Side-chain replacements in a minibinder against an Ereboglobus DUF2017 protein

The target was a DUF2017 domain-containing protein from Ereboglobus.

Target sequence: MSRIEITLSLKIVAPLLDLLKATADELKTQLAVQLHPPANGDDAEMDEMWRDSLLSTQNEGVGVLLALFDGNFFETGVVTINAAESMQIIRACTALRLQMRLRQLADIPDETLEQGIGDFDALQPAARRALMAYMFLATLQELIIRHFEP

Starting binder sequence: RLFFALSDDEDEFSSKDLKKLAKEAKKEFEKALKKLKDDDDDDDDIEVFLFEFKFGDVVVYLPVIIRI

Co-folded model of the target and the binder:
């Protein structure tokens, strides 16, 4: 089974982890991707069961992502990713990034997120931290994609 | 009483903090790169990346070392 060990800078990443956990808590009751029930959706009980299943899947993946940042990470900066978990982690990163765009990054246009912020110090501290977390999660997704076969 | 303006003035991820982090990260990256050049025996399993986050005129480097 293929796995990789990623050494990250604790000074950059550790301050972001509280936001990742807070965003994960929001996602316990909120789908990051707004989805509609299947087309025969006059059944409110079936719609709720469908939504609960999607939440369970989303939040299982978020749990796998958060588990990467364990005691070993805080001692060494190392996270370990197994190939079997890779797609769950990628999707969890997407869920957290989408939620941050709805919350702390709501006032930043998508084009600016992709091209860069002109005046970083003008952002509120929460937005600065969210932008760093957003970019970190994007980097993690890129590293996983580069090193694991689809 | 003055609030703990220290907590409110703790300017996490300010432009100044990011410039300091960028300098430290660049040193870490250069050290890792030199170590790879000096060690030829098992370097096939190690990759080094330097990711760049641009925030206006401030750049933060995230050095990443991957062991397969």
């Amino acid at each position: 089974m293929s796995r990789i060990e990623i050494t990250l800078s604790l000074k950059i990443v550790a301050p972001l982890l509280d936001l990742l956990k807070a965003t994960a808590d929001e996602l316990k009751t909120q789908l990051a991707v707004q989805l509609h029930p299947p087309a025969n959706g006059d059944d409110a009980e079936m719609d709720e069961m469908w939504r609960d299943s999607l939440l369970s899947t989303q939040n299982e993946g978020v749990g796998v992502l958060l588990a990467l940042f364990d005691g070993n990470f805080f001692e060494t900066g190392v996270v370990t990713i197994n190939a079997a978990e890779s797609m769950q982690i990628i999707r969890a990163c997407t869920a957290l990034r989408l939620q941050m765009r709805l919350r702390q990054l709501a006032d930043i246009p998508d084009e600016t997120l992709e091209q860069g912020i002109g005046d970083f110090d003008a952002l509120q501290p929460a937005a600065r931290r969210a932008l760093m977390a957003y970019m970190f999660l994007a980097t993690l997704q890129e590293l996983i994609i580069r090193h694991f076969e689809p | 009483r003055l609030f703990f303006a220290l907590s409110d003035d703790e300017d996490e991820f300010s432009s100044k903090d990011l410039k300091k982090l960028a300098k430290e990260a660049k040193k870490e990256f250069e050290k890792a790169l030199k170590k790879l050049k000096d060690d030829d025996d098992d370097d096939d399993d190690i990759e080094v990346f330097l990711f760049e986050f641009k925030f206006g005129d401030v750049v933060v480097y995230l050095p990443v070392i991957i062991r397969i």

Every structure and outcome described here came from computation, with no experimental measurement.

1. F53I, in the binder's first strand, was predicted to diminish binding. Phe53 had rested against the target's helical Met132 and Met135, whereas the isoleucine variant could not be placed reliably. A shorter, branched side chain probably could not fill the space beside these methionines.

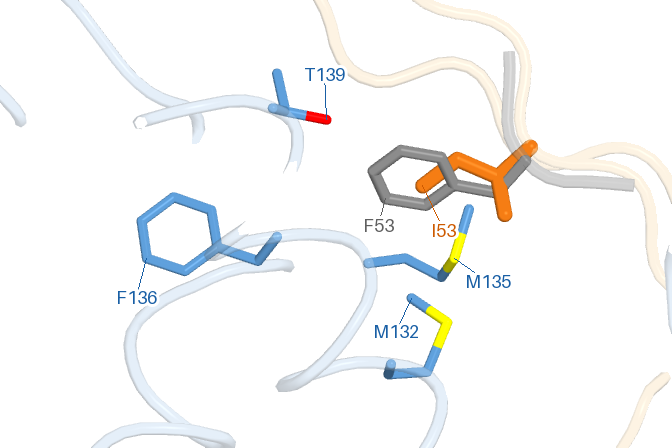
F53I near target Met132, Met135, Phe136 and Thr139, with the old side chain gray, the new one orange and target residues blue. Dashes in these pictures mark polar contacts in a single prediction; the text counts only contacts that most of the models share.

2. I65Q, in the second strand, left predicted affinity essentially unchanged. Both residues hydrogen-bonded to target Thr7 through the backbone, an interaction that depends little on the side chain. The replacement was not kept.

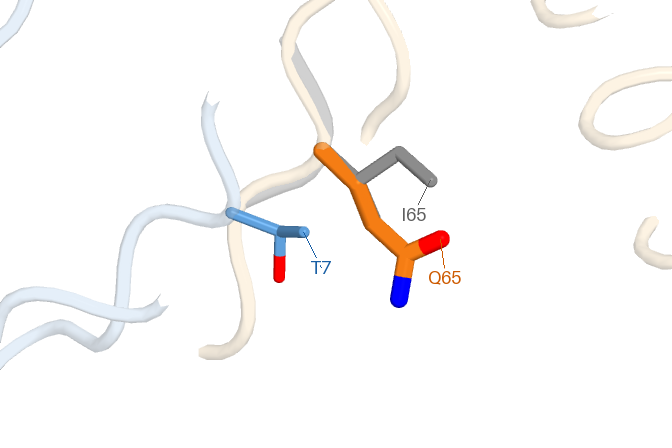
I65Q beside target Thr7.

3. I66H ranked lower than the starting design. Ile66, also in the second strand, had nestled among target Ile4, Ile6, Leu143 and His147, and with histidine no dependable binding arrangement emerged. A polar ring may have been ill suited to this largely aliphatic site.

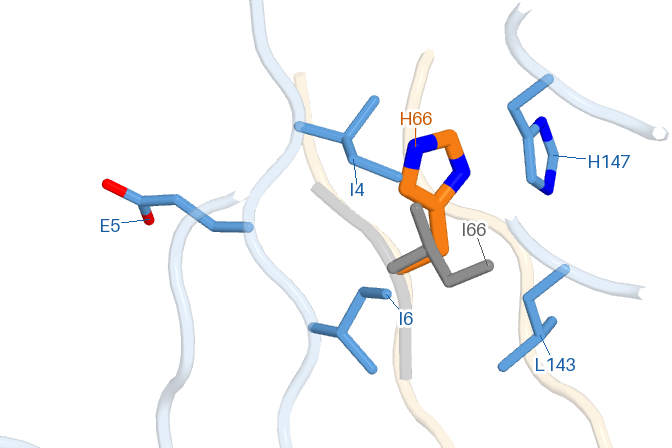
I66H with target Ile4, Glu5, Ile6, Leu143 and His147.

4. I66F underperformed in silico. The binder's placement again became uncertain, although phenylalanine is hydrophobic. Taken with the previous round, this suggested that the site between the target's Ile4 strand and Leu143 helix had little room for a ring of either polarity.

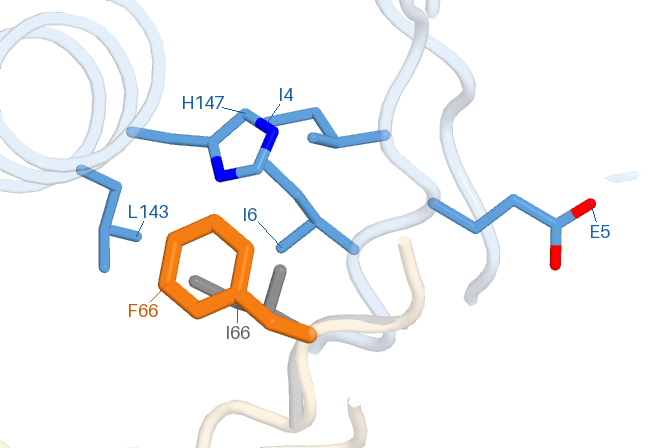
I66F with target Ile4, Glu5, Ile6, Leu143 and His147.

5. A25E, in the binder's helix, ranked about level with the starting design. Alanine had only grazed target Ile12, while glutamate lay against it and hydrogen-bonded to target Ser9. Binder Leu18 and Phe53, however, lost contact with target Met132, possibly offsetting the gain. Alanine was retained.

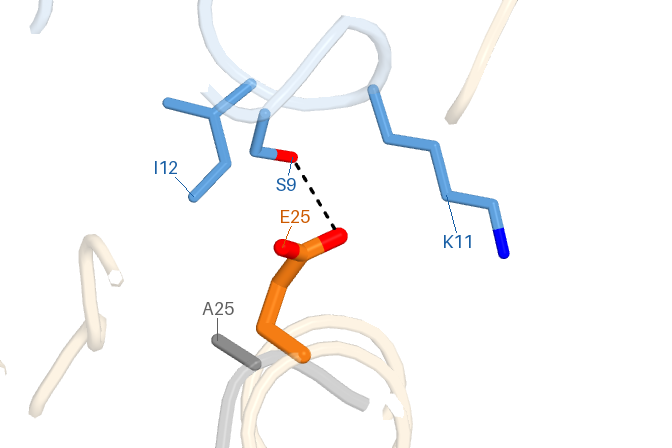
A25E near target Ser9, Lys11 and Ile12.

6. F55W made no appreciable difference to predicted binding. At this first-strand position, phenylalanine had contacted target Phe120, Leu131 and Met132. Tryptophan gave up Met132 and reached Ile108, Thr112, Leu113 and the loop around Ile117, while the backbone hydrogen bond of binder Gly56 moved from target Ile117 to Gly116. The larger ring appeared to rearrange the interface without improving it, and was not adopted.

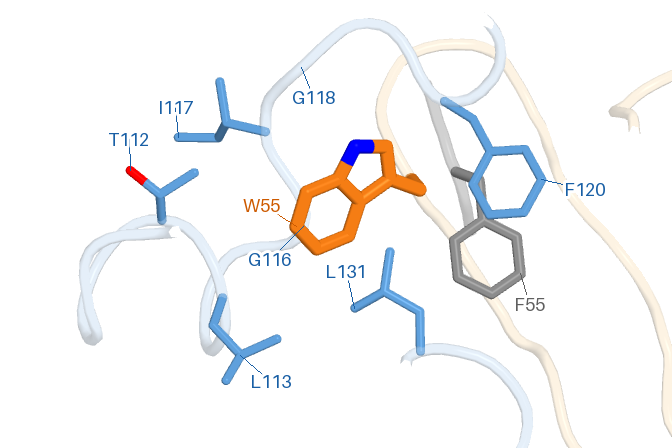
F55W among target Thr112, Leu113, Gly116, Ile117, Gly118, Phe120 and Leu131.

7. F49L, in the first strand, was neutral in silico. Phenylalanine had spanned target Leu143, Arg146 and His147, but leucine reached only Arg146. A new salt bridge from binder Glu47 to target Arg146 may have compensated. The starting sequence remained the best design so far.

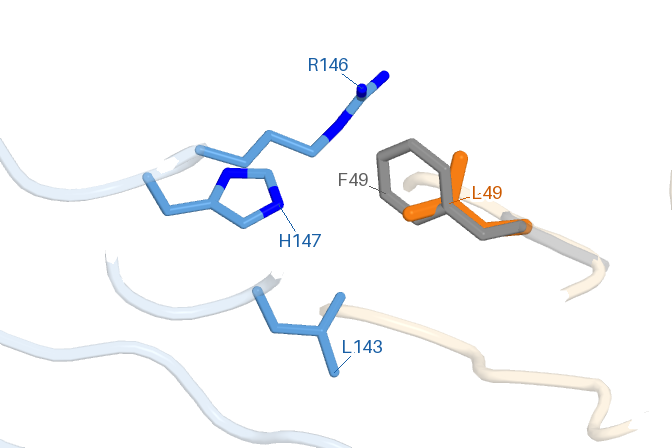
F49L beside target Leu143, Arg146 and His147.

8. F53W was predicted to stabilize the complex. Tryptophan preserved the contacts with target Met132 and Met135, extended to Ile12 and Phe136, and hydrogen-bonded to Thr139. Its broad indole ring, which carries a hydrogen-bond donor, plausibly filled a site where isoleucine had fallen short. This variant became the best design so far.

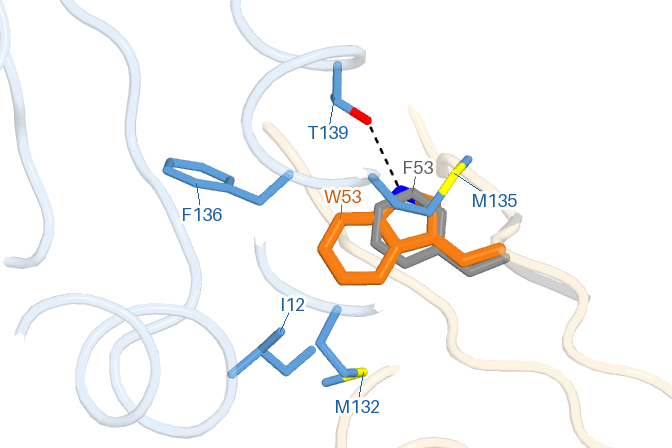
F53W among target Ile12, Met132, Met135, Phe136 and Thr139.

9. L6F, in the binder's N-terminal loop, ranked alongside the best design so far. Leucine had leaned on target Pro15, whereas phenylalanine found no lasting partner, and binder Asp11 gained a salt bridge to target Arg128. The loop seemed able to trade contacts at little cost, and the replacement was set aside.

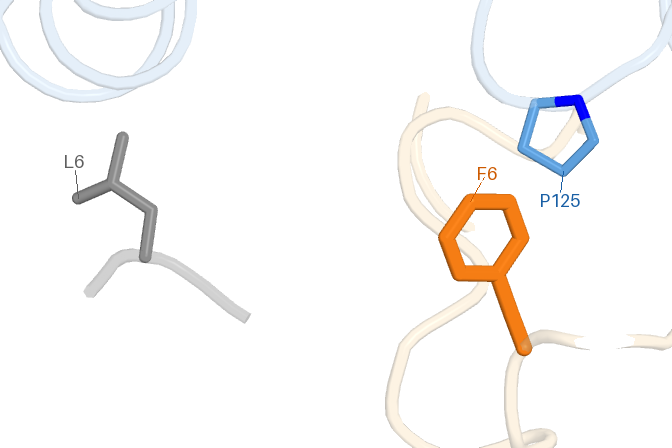
L6F near target Pro125, with the old binder superposed on the new pose.

10. S14K/W53Y/L62F ranked far lower than the best design so far, and yielded no trustworthy model of the complex. Ser14, in the binder's loop, had lightly brushed target Phe120, Asp121 and Arg128, while second-strand Leu62 had shared target Ile12 with Trp53. Lysine might have been repelled by Arg128, tyrosine might have filled the Trp53 site poorly, or phenylalanine might have crowded Ile12. No replacement was tested alone, so the cause remained unresolved.

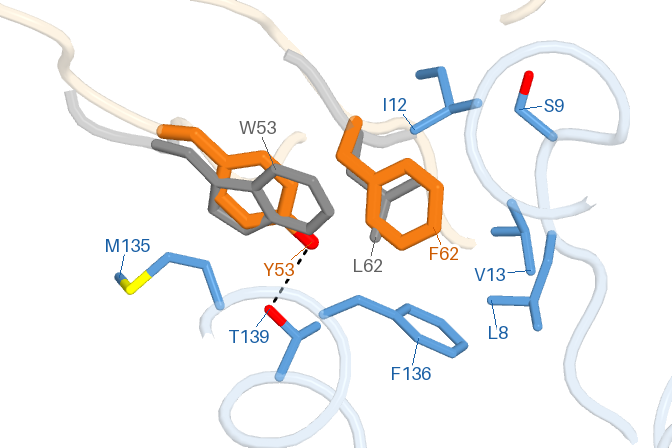
L62F and W53Y with target Leu8, Ser9, Ile12, Val13, Met135, Phe136 and Thr139.

11. Predicted affinity was higher with F3Y/F49Y/I65V. In the binder's N-terminal loop, Phe3 had contacted target Asp18 and Phe74, while Tyr3 merely skimmed Arg129. Tyr49 kept target Leu143 but lost His147, and Val65 preserved the backbone bond to target Thr7. Valine favors strands and tyrosine tolerates solvent better than phenylalanine, but the contacts did not explain the gain. All three replacements were carried forward, with none individually credited.

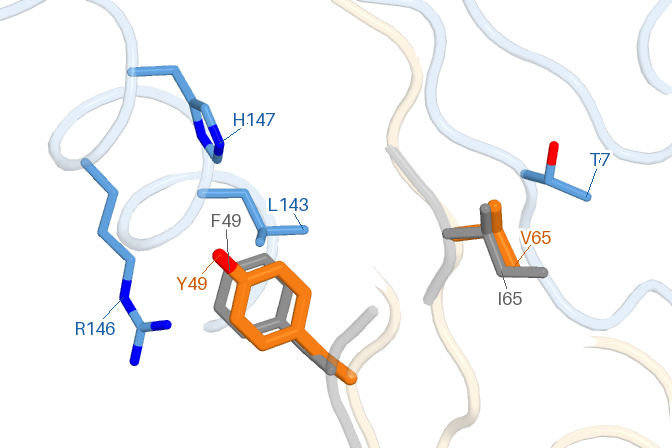
F49Y and I65V with target Thr7, Leu143, Arg146 and His147.

12. D17T, in the binder's helix, outperformed the best design so far in silico and was adopted. Neither aspartate nor threonine made a persistent contact with the target. Any benefit was presumably indirect, perhaps arising from the removal of a negative charge from a very acidic binder.

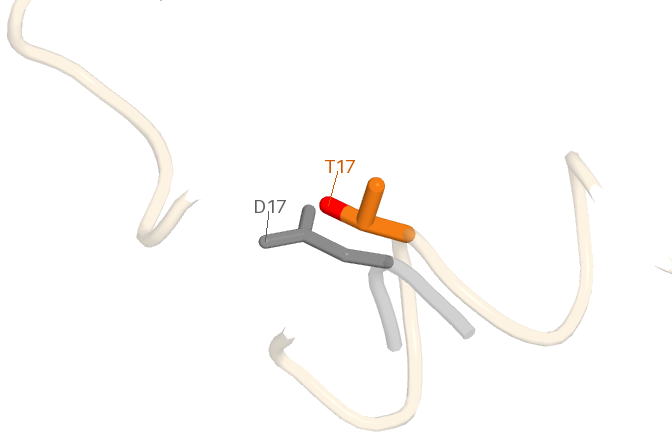
D17T, with no target residue near enough to be drawn.

13. With E12N, predicted affinity stayed about the same. Glutamate at this loop position had made glancing contact with target Pro15, whereas Asn12 formed a backbone hydrogen bond to target Arg128. Binder Pro63 meanwhile lost contact with target Ser9. The exchange brought no evident advantage and was dropped.

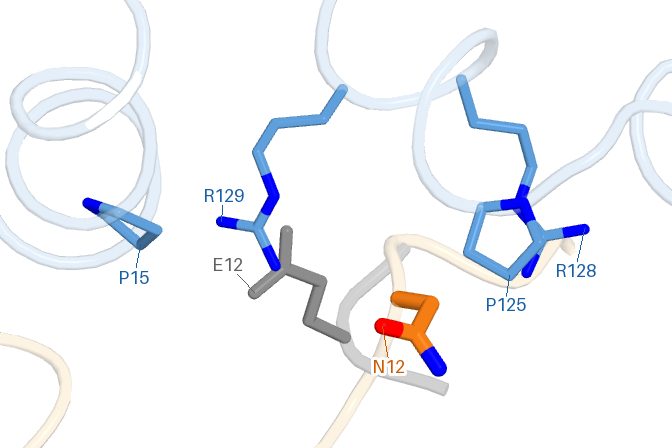
E12N near target Pro15, Pro125, Arg128 and Arg129.

14. D11G neither raised nor lowered the ranking appreciably. A faint contact from the binder's loop to target Arg128 gave way to an equally faint one with Arg129. The aspartate side chain thus seemed to contribute little, though it stayed in the design.

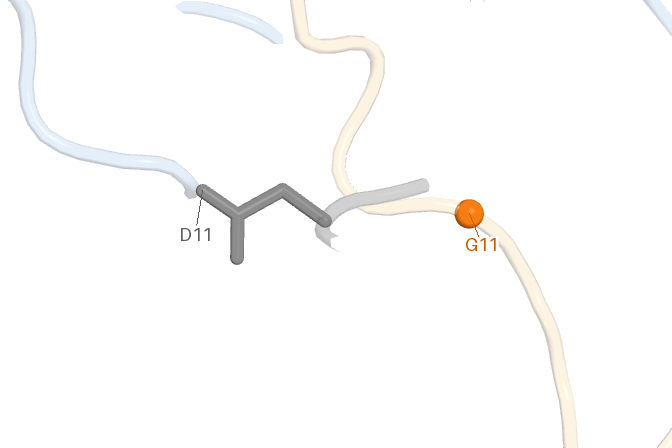
D11G, with the old binder superposed on the new pose and no target residue within drawing range.

15. S7D had little effect on predicted binding and was not retained. Neither residue engaged the target consistently, so the added charge in this loop apparently found no partner.

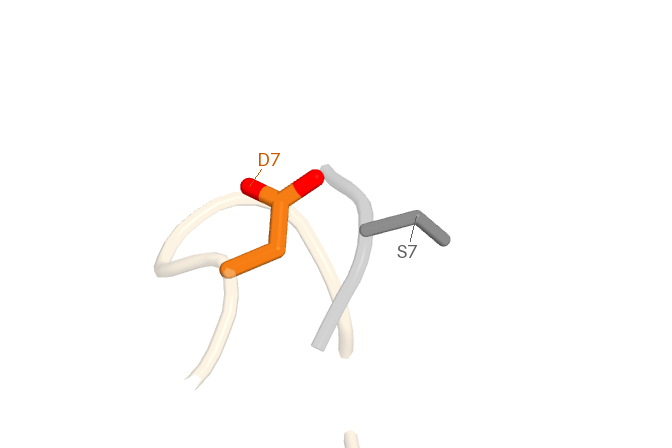
S7D, with the old binder overlaid on the new pose and no target residue close enough to show.

16. L6F/S14T/I66V was predicted to boost binding and was kept. Binder position 6 remained free of stable target contacts, and Thr14 added a light touch on target Phe120 to those on Asp121 and Arg128. Val66 retained target Ile4 and His147 but released Ile6 and Leu143, while binder Val64 regained Leu143 and Tyr49 regained His147. The smaller valine may have let its neighbors settle closer, consistent with the poor showing of rings at position 66. L6F had been neutral alone in an earlier design, but the gain could not be assigned to any one replacement.

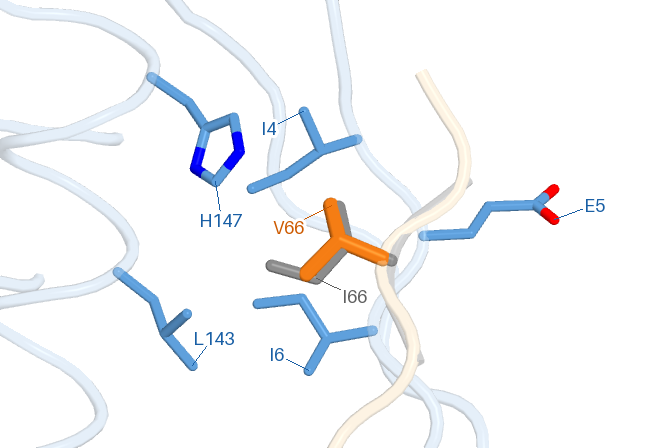
I66V with target Ile4, Glu5, Ile6, Leu143 and His147.

The best design overall came from round 16 and carried F3Y/L6F/S14T/D17T/F49Y/F53W/I65V/I66V. It ranked far higher than the starting design, and its interface was predicted with confidence.

Final binder sequence: RLYFAFSDDEDEFTSKTLKKLAKEAKKEFEKALKKLKDDDDDDDDIEVYLFEWKFGDVVVYLPVVVRI

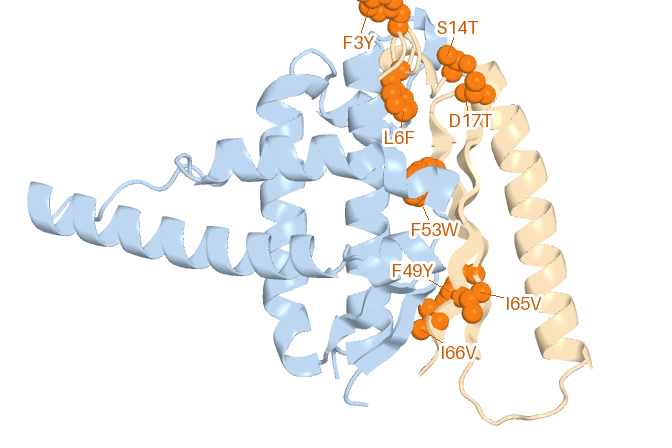
The whole final complex, with the target pale blue, the binder pale orange and side chains that differ from the start as orange spheres.

Overall, the predictions favored a binder whose first strand laid aromatic side chains along the target's helical surface. Tryptophan was preferred at binder position 53, where it contacted target Ile12, Met132, Met135 and Phe136 and hydrogen-bonded to Thr139. It was flanked by binder Phe51, against target Thr139 and Leu143, and binder Phe55, against target Ile117, Phe120, Leu131 and the methionines. Position 49 was more permissive, accepting phenylalanine, leucine or tyrosine.

The favored second strand paired its backbone at positions 65 and 67 with target Thr7 and Glu5. Position 65 tolerated varied side chains, whereas position 66 called for a compact aliphatic one, valine or isoleucine, facing target Ile4 and His147. Binder Phe13 and Leu18 added hydrophobic contact around target Met132, and binder Ser15, Glu24 and Glu47 made polar links to target Asp121, Lys11 and His147, respectively, although none of these binder positions was varied.

The predictions argued against isoleucine at binder position 53, histidine or phenylalanine at position 66, and the S14K/W53Y/L62F combination. Single replacements in the N-terminal loop, or extra contacts at positions 25 and 55, offered no clear predicted benefit.